User: How can a small helical binder hold on to a surface that mixes acidic side chains, which need polar partners, with aromatic rings, which favor being covered? The target is an aminoglycoside phosphotransferase domain-containing protein.

Target sequence: MTREIDLPELRTTILRDFPELAKAEFKPLTAGWHSVAVDVGDRLIFKFPRHETAQRALIKEASLLALVRPAVTMSVPDLTLHEGPPMYSRHRKLRGDHLVAAQYDRLPEPARDALGRRLGEFYAQLHRLDHDAVRAAGAGPVEAWLSAEEILARAVPALPVELRGFAEETVAEWRDMPPDPYGTTYGFFDGHGWNMAFDHGGGTLCGIYDFADSGFGPLHQEFIYSNFISPDLTRRIADNYEALSGRQLDHRRIDVLTGMHRLSELAAFADDPARRPDMIRHVADWARP

Starting binder, 63 residues: MTFEEQLKDLQKQAEEVKKKLQSGKVKSKRLYKTLYKMLIHSIRQLMIDNGKSKDDVDKYLTQ

Modelled complex:
């Protein structure tokens, strides 16, 4: 898949447009699967899409971020496009690392409060974006879970017997659930710790990235992804969001949707023996009272 | 498993996930993208836990 990185060629391209970077260190990054990324001077990220599908995704992300960035106080990529050839994007590096459950659990109370405030404000601001504008920028429906039928067929047989009741009850409640009372909104719908730039030294969130898959989804679904870090964080986010938006969140709905997401993950990986144990553990961890 | 065996296993898993994403034939692109990020984090954490510097980790991941 990945085209072999030709760093001298990429460096030449960058320096043609930005000769002032000649003395900076150019470091290729392997994290991108559609694009070759280059870290320049530990300050700027350049992304070179490898094929047409990657180009379209980058254009979409840039268009969405052009609407999001001025509307939110959260730091998000200031992604700009350069037509080329070759086409590439440039943005300032968001400093920080991922935030996983164990790291959150060690945060002192003030850091947890600040994180909940920042994310609650971010979602409140994001949900106020004009739907026609974001749709014109390329936002569509967020990726759907596997069907209830697929989840029951694939996830339930993979679970230990003691968890099968939880799975069946979750799917049944989801099927009976009325449409979201706040409807569909443009949102991030990916607010887990793997899209965070967190400064562990200071205990602060520096930014959120990877808006390519942001789109329209049921409003309550926005709040499930922080449960992958901690239900404590979700509570703090929800409290702040409610205060800022004037909406009242249905926490039982958020919980059922979180369970559905975990079950859809397991269903997606049910035939993968390397991944299945972790997906079962995710369901088990969530099912615990 | 030894450190070297664990590292090779995680790297193999990450490459397999990446190839599946590139194929376009996965049941959920979002979940596979997240899984890839998780595997890269796991490699980083394993190396740090075994005394590798941040620079060593960055070099290993860029290959």
């Amino acid at each position: 898949m990945t085209r072999e990185i030709d760093l001298p060629e990429l460096r030449t391209t960058i320096l043609r447009d930005f000769p002032e970077l000649a003395k900076a260190e150019f470091k290729p990054l392997t994290a991108g699967w559609h694009s070759v990324a280059v870290d320049v001077g530990d300050r700027l990220i350049f992304k070179f899409p490898r094929h047409e599908t990657a180009q379209r995704a980058l254009i979409k992300e840039a268009s969405l971020l052009a609407l999001v960035r001025p509307a939110v106080t959260m730091s998000v990529p200031d992604l700009t496009l350069h037509e080329g050839p070759p086409m590439y994007s440039r943005h300032r590096k968001l400093r920080g690392d991922h935030l996983v459950a164990a790291q959150y659990d060690r945060l002192p109370e003030p850091a947890r409060d600040a994180l909940g405030r920042r994310l609650g404000e971010f979602y409140a601001q994001l949900h106020r974006l004009d739907h026609d504008a974001v749709r014109a920028a390329g936002a569509g429906p967020v990726e759907a879970w596997l069907s209830a039928e697929e989840i029951l067929a694939r996830a339930v047989p993979a679970l230990p017997v003691e968890l099968r009741g939880f799975a069946e009850e979750t799917v049944a409640e989801w099927r009976d659930m009325p449409p979201d009372p706040y409807g569909t909104t443009y949102g991030f719908f990916d607010g887990h710790g793997w899209n965070m730039a967190f400064d562990h030294g200071g205990g602060t969130l520096c930014g959120i990235y990877d808006f390519a898959d942001s789109g329209f989804g049921p409003l309550h679904q926005e709040f499930i992804y922080s449960n992958f870090i901690s239900p404590d964080l979700t509570r703090r986010i929800a409290d702040n969001y409610e205060a800022l938006s004037g909406r009242q969140l249905d926490h039982r709905r958020i919980d059922v949707l979180t369970g559905m997401h975990r079950l859809s993950e397991l269903a997606a990986f049910a035939d993968d023996p390397a991944r299945r144990p972790d997906m079962i553990r995710h369901v088990a961890d969530w099912a615990r009272p | 498993m030894t450190f070297e065996e664990q590292l090779k296993d995680l790297q193999k898993q990450a490459e397999e996930v990446k190839k599946k994403l590139q194929s376009g034939k996965v049941k959920s692109k979002r979940l596979y993208k997240t899984l890839y990020k998780m595997l890269i984090h796991s490699i980083r954490q394993l190396m740090i836990d075994n005394g590798k510097s941040k620079d060593d980790v960055d070099k290993y991941l860029t290959q």

Reply: Each side chain has to suit its local patch in charge, size and hydrogen bonding. All structures and outcomes here are computed, not measured.

User: How do the binder mutations R30E and L35F alter recognition of the target?

Reply: Predicted recognition worsens sharply, and the binder cannot be placed reliably. Both positions lie in helix 2. R30 forms a salt bridge with target D190, near E143 and D213, so glutamate probably meets repulsion. L35 rests against target F269 and R275; the effect of enlarging it cannot be separated out.

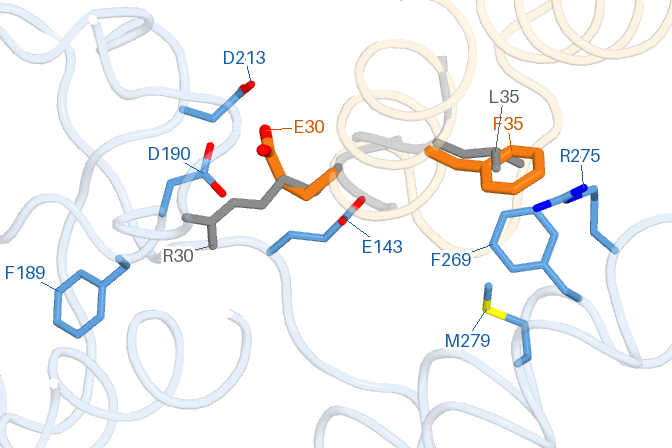
R30E and L35F near target D190, D213, F269 and R275, with old side chains gray, new ones orange and target residues blue. Each close-up shows one of several predicted models, with close polar atoms joined by dashes; the text counts only contacts that most of the models share.

User: What do L21I and K37N do to affinity?

Reply: They lower predicted affinity. In helix 1, isoleucine preserves L21's contact with target W33. In helix 2, asparagine still touches target W194 but loses K37's salt bridge to D210 and hydrogen bond to N195, the likelier cost.

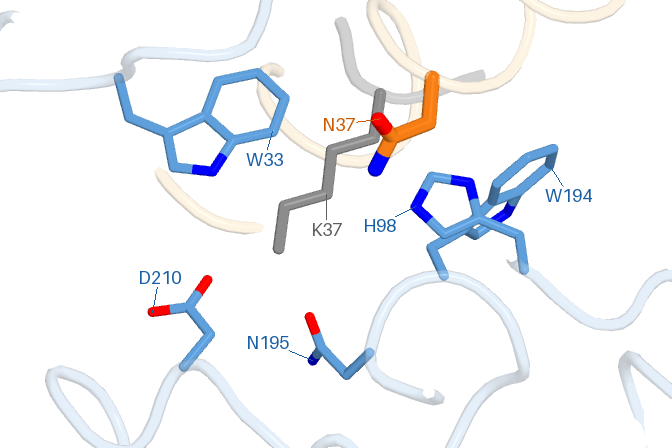
K37N with target W33, W194, N195 and D210.

User: Will R30D and Y32L let the binder engage more strongly?

Reply: No, much less strongly in the model. Leucine keeps Y32's contact with target F269. Aspartate, however, gives up R30's bonds and puts negative charge beside target E143 and D213, suggesting repulsion again.

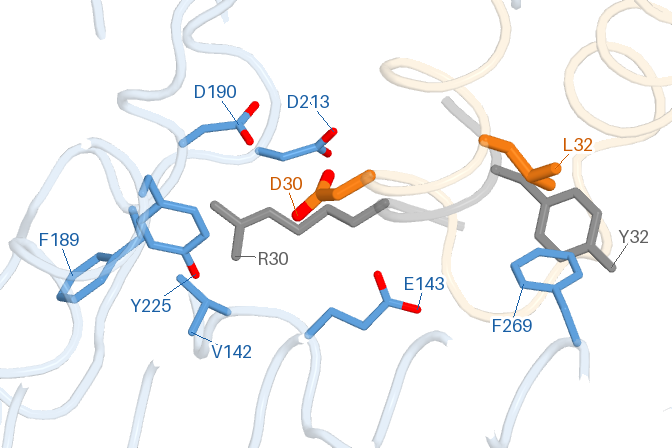
R30D and Y32L with target E143, D190, D213 and F269.

User: How do Y32K and K37A change recognition?

Reply: It is predicted to be far worse, with no dependable binding position. Alanine cannot make K37's bonds to target D210 and N195, and lysine replaces the ring lying against target F269. Either could matter.

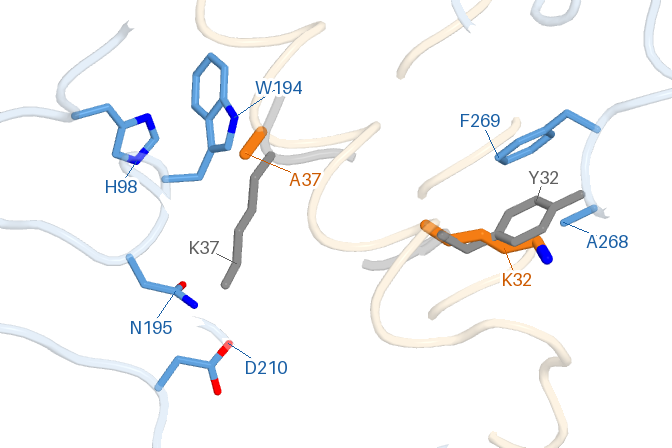
K37A and Y32K with target W194, N195, D210 and F269.

User: What happens to affinity with K29R and R30E?

Reply: Predicted affinity falls steeply, and the complex is too uncertain to read. K29, in helix 2, bonds to target E143 through its backbone, which arginine could also do. Suspicion therefore falls on placing glutamate 30 among the target's acids.

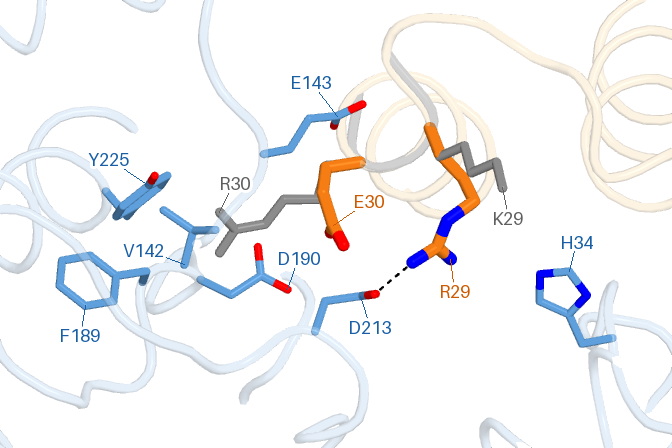
R30E and K29R with target E143, F189, D190 and D213.

User: Will K37E and H41N strengthen engagement?

Reply: No, it is expected to be far weaker, and no convincing arrangement emerges. K37E reverses the charge facing target D210, while H41N removes a helix 2 ring that lies against target V100 and W194. Both plausibly contribute.

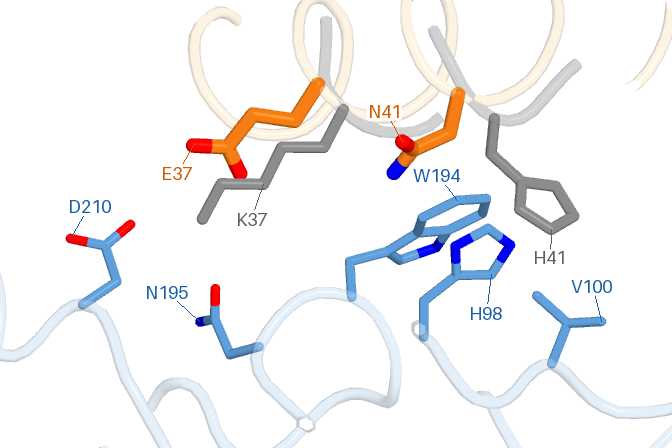
K37E and H41N with target V100, W194, N195 and D210.

User: How do E16D and Y36F affect recognition?

Reply: Predicted recognition is essentially unchanged. The shorter aspartate in helix 1 loses E16's salt bridge to target R275. Phenylalanine in helix 2 lacks the hydroxyl for Y36's hydrogen bond to the target's T30 backbone, but still touches that residue. Neither bond seems essential, and the starting binder remains the best design so far.

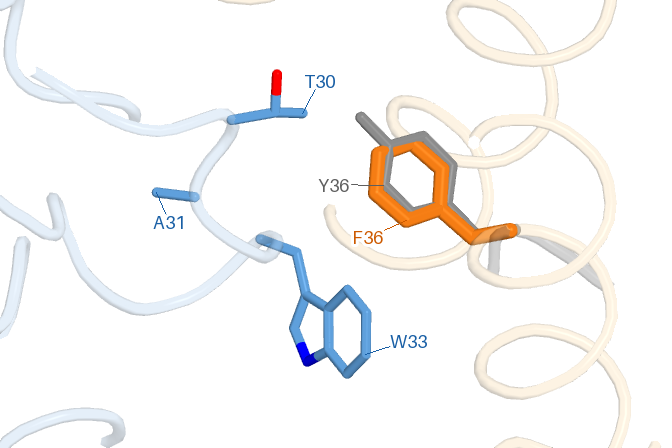
Y36F with target T30, A31 and W33.

User: What do Q13F and R30F do to affinity?

Reply: They greatly lower it in the prediction. F13, in helix 1, touches target R275 where glutamine made a hydrogen bond. F30 contacts target E143, D190, Y225 and H261, but loses the salt bridge to D190 and hydrogen bond to the F189 backbone. Ring contacts apparently cannot replace these polar ones.

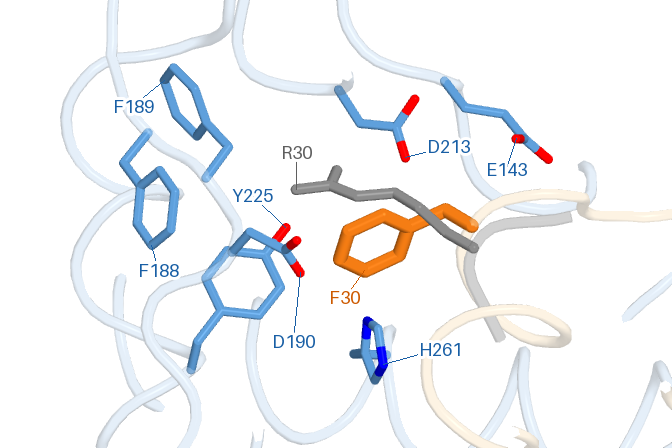
R30F with target E143, F189, D190, Y225 and H261.

User: Will L21H and R30F give stronger engagement?

Reply: No, modelled engagement is far weaker, with no trustworthy placement. Histidine makes the contact with target W33 more polar, and phenylalanine again removes R30's side-chain bonds. The shared mutation points toward R30F without isolating it.

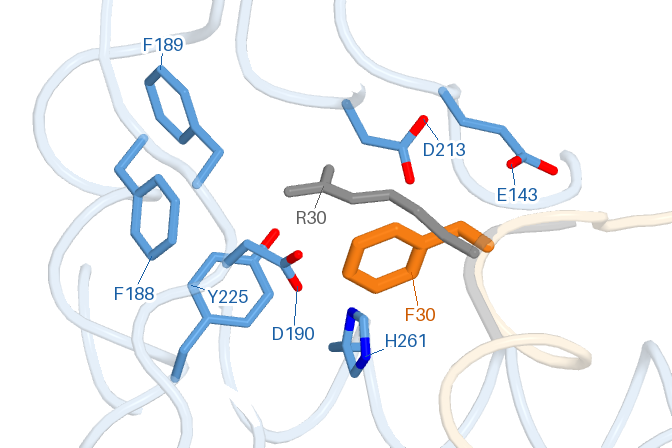
R30F with target E143, F189, D190 and D213.

User: How do Y32S and L61K alter recognition?

Reply: Predicted recognition improves greatly, making this the best design so far. In the binder's tail, L61 offered only a backbone hydrogen bond to target T30. Lysine instead forms a salt bridge with target D97, bonds to the G96 backbone and touches K93. Serine 32 only grazes target F269. The binder also shifts, with its K20 reaching target D272, so the gain may reflect repositioning allowed by either mutation.

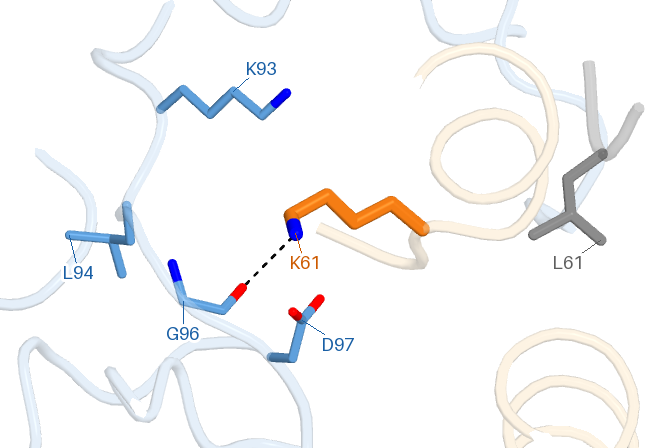
L61K with target K93, G96 and D97, the old binder overlaid on the new pose.

User: From that design, what do R30Q and L35A do to affinity?

Reply: Nothing meaningful; predicted affinity holds steady, and neither is kept. Glutamine retains R30's hydrogen bonds to target E143 and the F189 backbone, suggesting that a neutral hydrogen-bond donor can serve here. Alanine 35 still touches target F269 but leaves R275, which binder L39 now contacts.

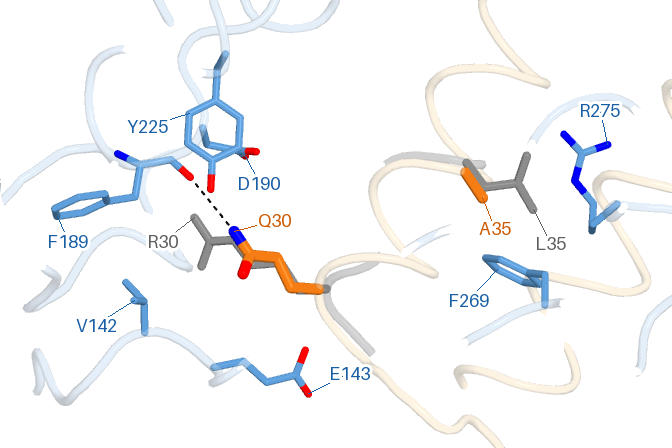
R30Q and L35A with target E143, F189, F269 and R275.

User: Will E16Q and K61L make the binder engage more strongly?

Reply: No, less strongly by prediction. Glutamine loses the salt bridge to target R275, while leucine abandons target K93, G96 and D97 and merely brushes T30. Since E16's bridge seemed dispensable earlier, the change at 61 is the likelier cause.

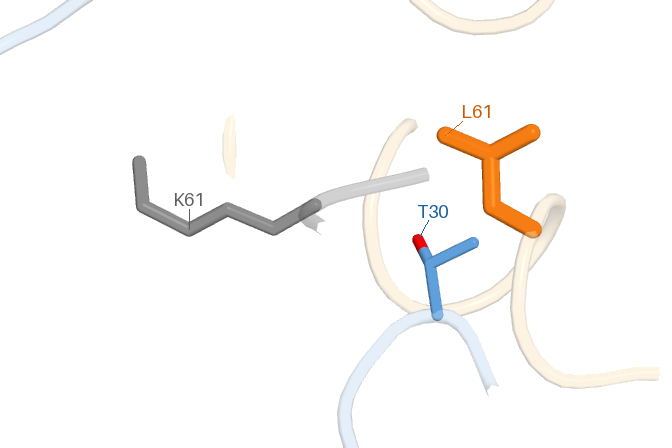
K61L with target T30, the old binder overlaid on the new pose.

User: How do L31H and L35A change recognition?

Reply: Predicted recognition improves, and both join Y32S and L61K in the best design so far. In helix 2, histidine keeps L31's contacts with target H261, S264 and E265, reaches A268 and adds a hydrogen bond to S264. That partly polar surface plausibly suits a polar ring. Alanine 35 again stays against target F269, as binder L39 meets R275. L35A gave no gain alongside R30Q, which hints at histidine's role without proving it.

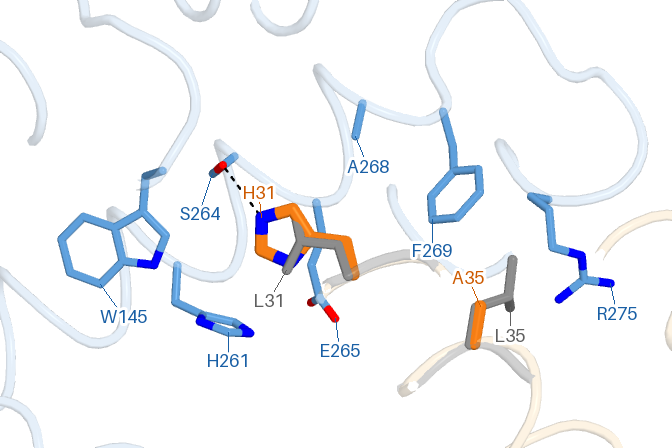
L31H and L35A with target H261, S264, E265, A268 and F269.

User: What do H31R and R44K do to that design's affinity?

Reply: They lower predicted affinity sharply, and the binder shifts. Arginine 31 forms salt bridges with target D271 and D272, but loses the S264 hydrogen bond and approaches positively charged R154; it may be too long for histidine's place. In helix 2, lysine 44 touches target W194 and loses R44's salt bridge to D97, another possible cost.

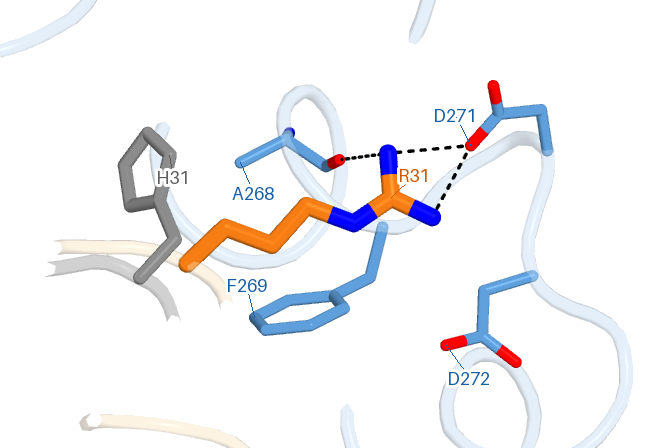
H31R with target A268, F269, D271 and D272, the old binder overlaid on the new pose.

User: Will S32A and K61N let it engage more strongly?

Reply: No, about as strongly in the model, so neither is carried forward. Alanine, like serine, hardly reaches target F269. In the best design so far, K61 has already left target D97 and lies against L29 and A37, near the like charge of K47. Asparagine keeps the L29 contact, so positive charge seems unnecessary in this arrangement.

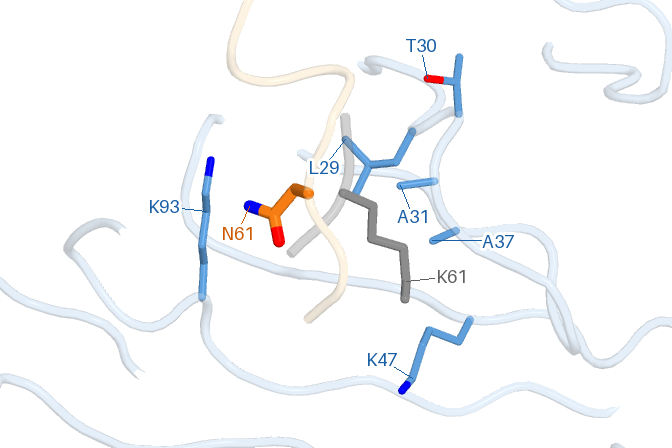
K61N with target L29, A37 and K47.

User: Which design is best overall, and what does this target want?

Reply: The best carries L31H, Y32S, L35A and L61K. It is predicted to bind far better than the starting binder, with a confidently modelled interface.

Final sequence: MTFEEQLKDLQKQAEEVKKKLQSGKVKSKRHSKTAYKMLIHSIRQLMIDNGKSKDDVDKYKTQ

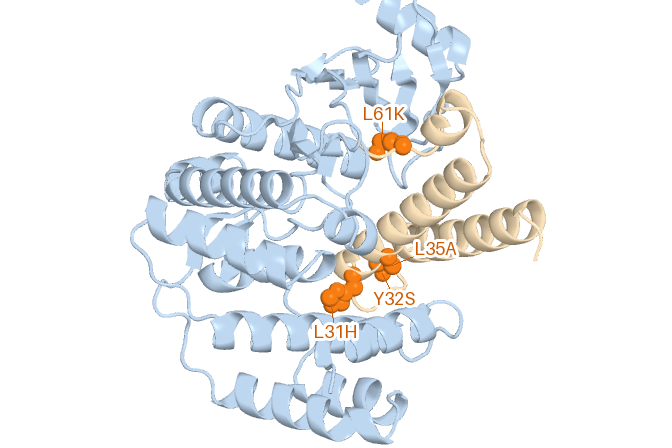
The final complex, with the target pale blue, the binder pale orange and side chains that differ from the start as orange spheres.

Reply: The predictions favor an interface centered on binder helix 2, though the paired mutations make each residue's role an inference. Position 30 suits arginine, or apparently glutamine, donating a hydrogen bond to the target's F189 backbone. Position 37 suits lysine, reaching target D190, D210 and N195. Position 31 favors histidine beside target S264, while small side chains suffice at 32 and 35, near F269.

Around this core, the best design keeps binder L21 against target W33, H41 against W194 and R44 paired with D97. At binder position 61, the polar lysine or asparagine appears preferable to leucine.

The predictions argue against acids or phenylalanine at binder position 30, against replacing lysine 37 with a short or acidic residue, and, more tentatively, against arginine at 31.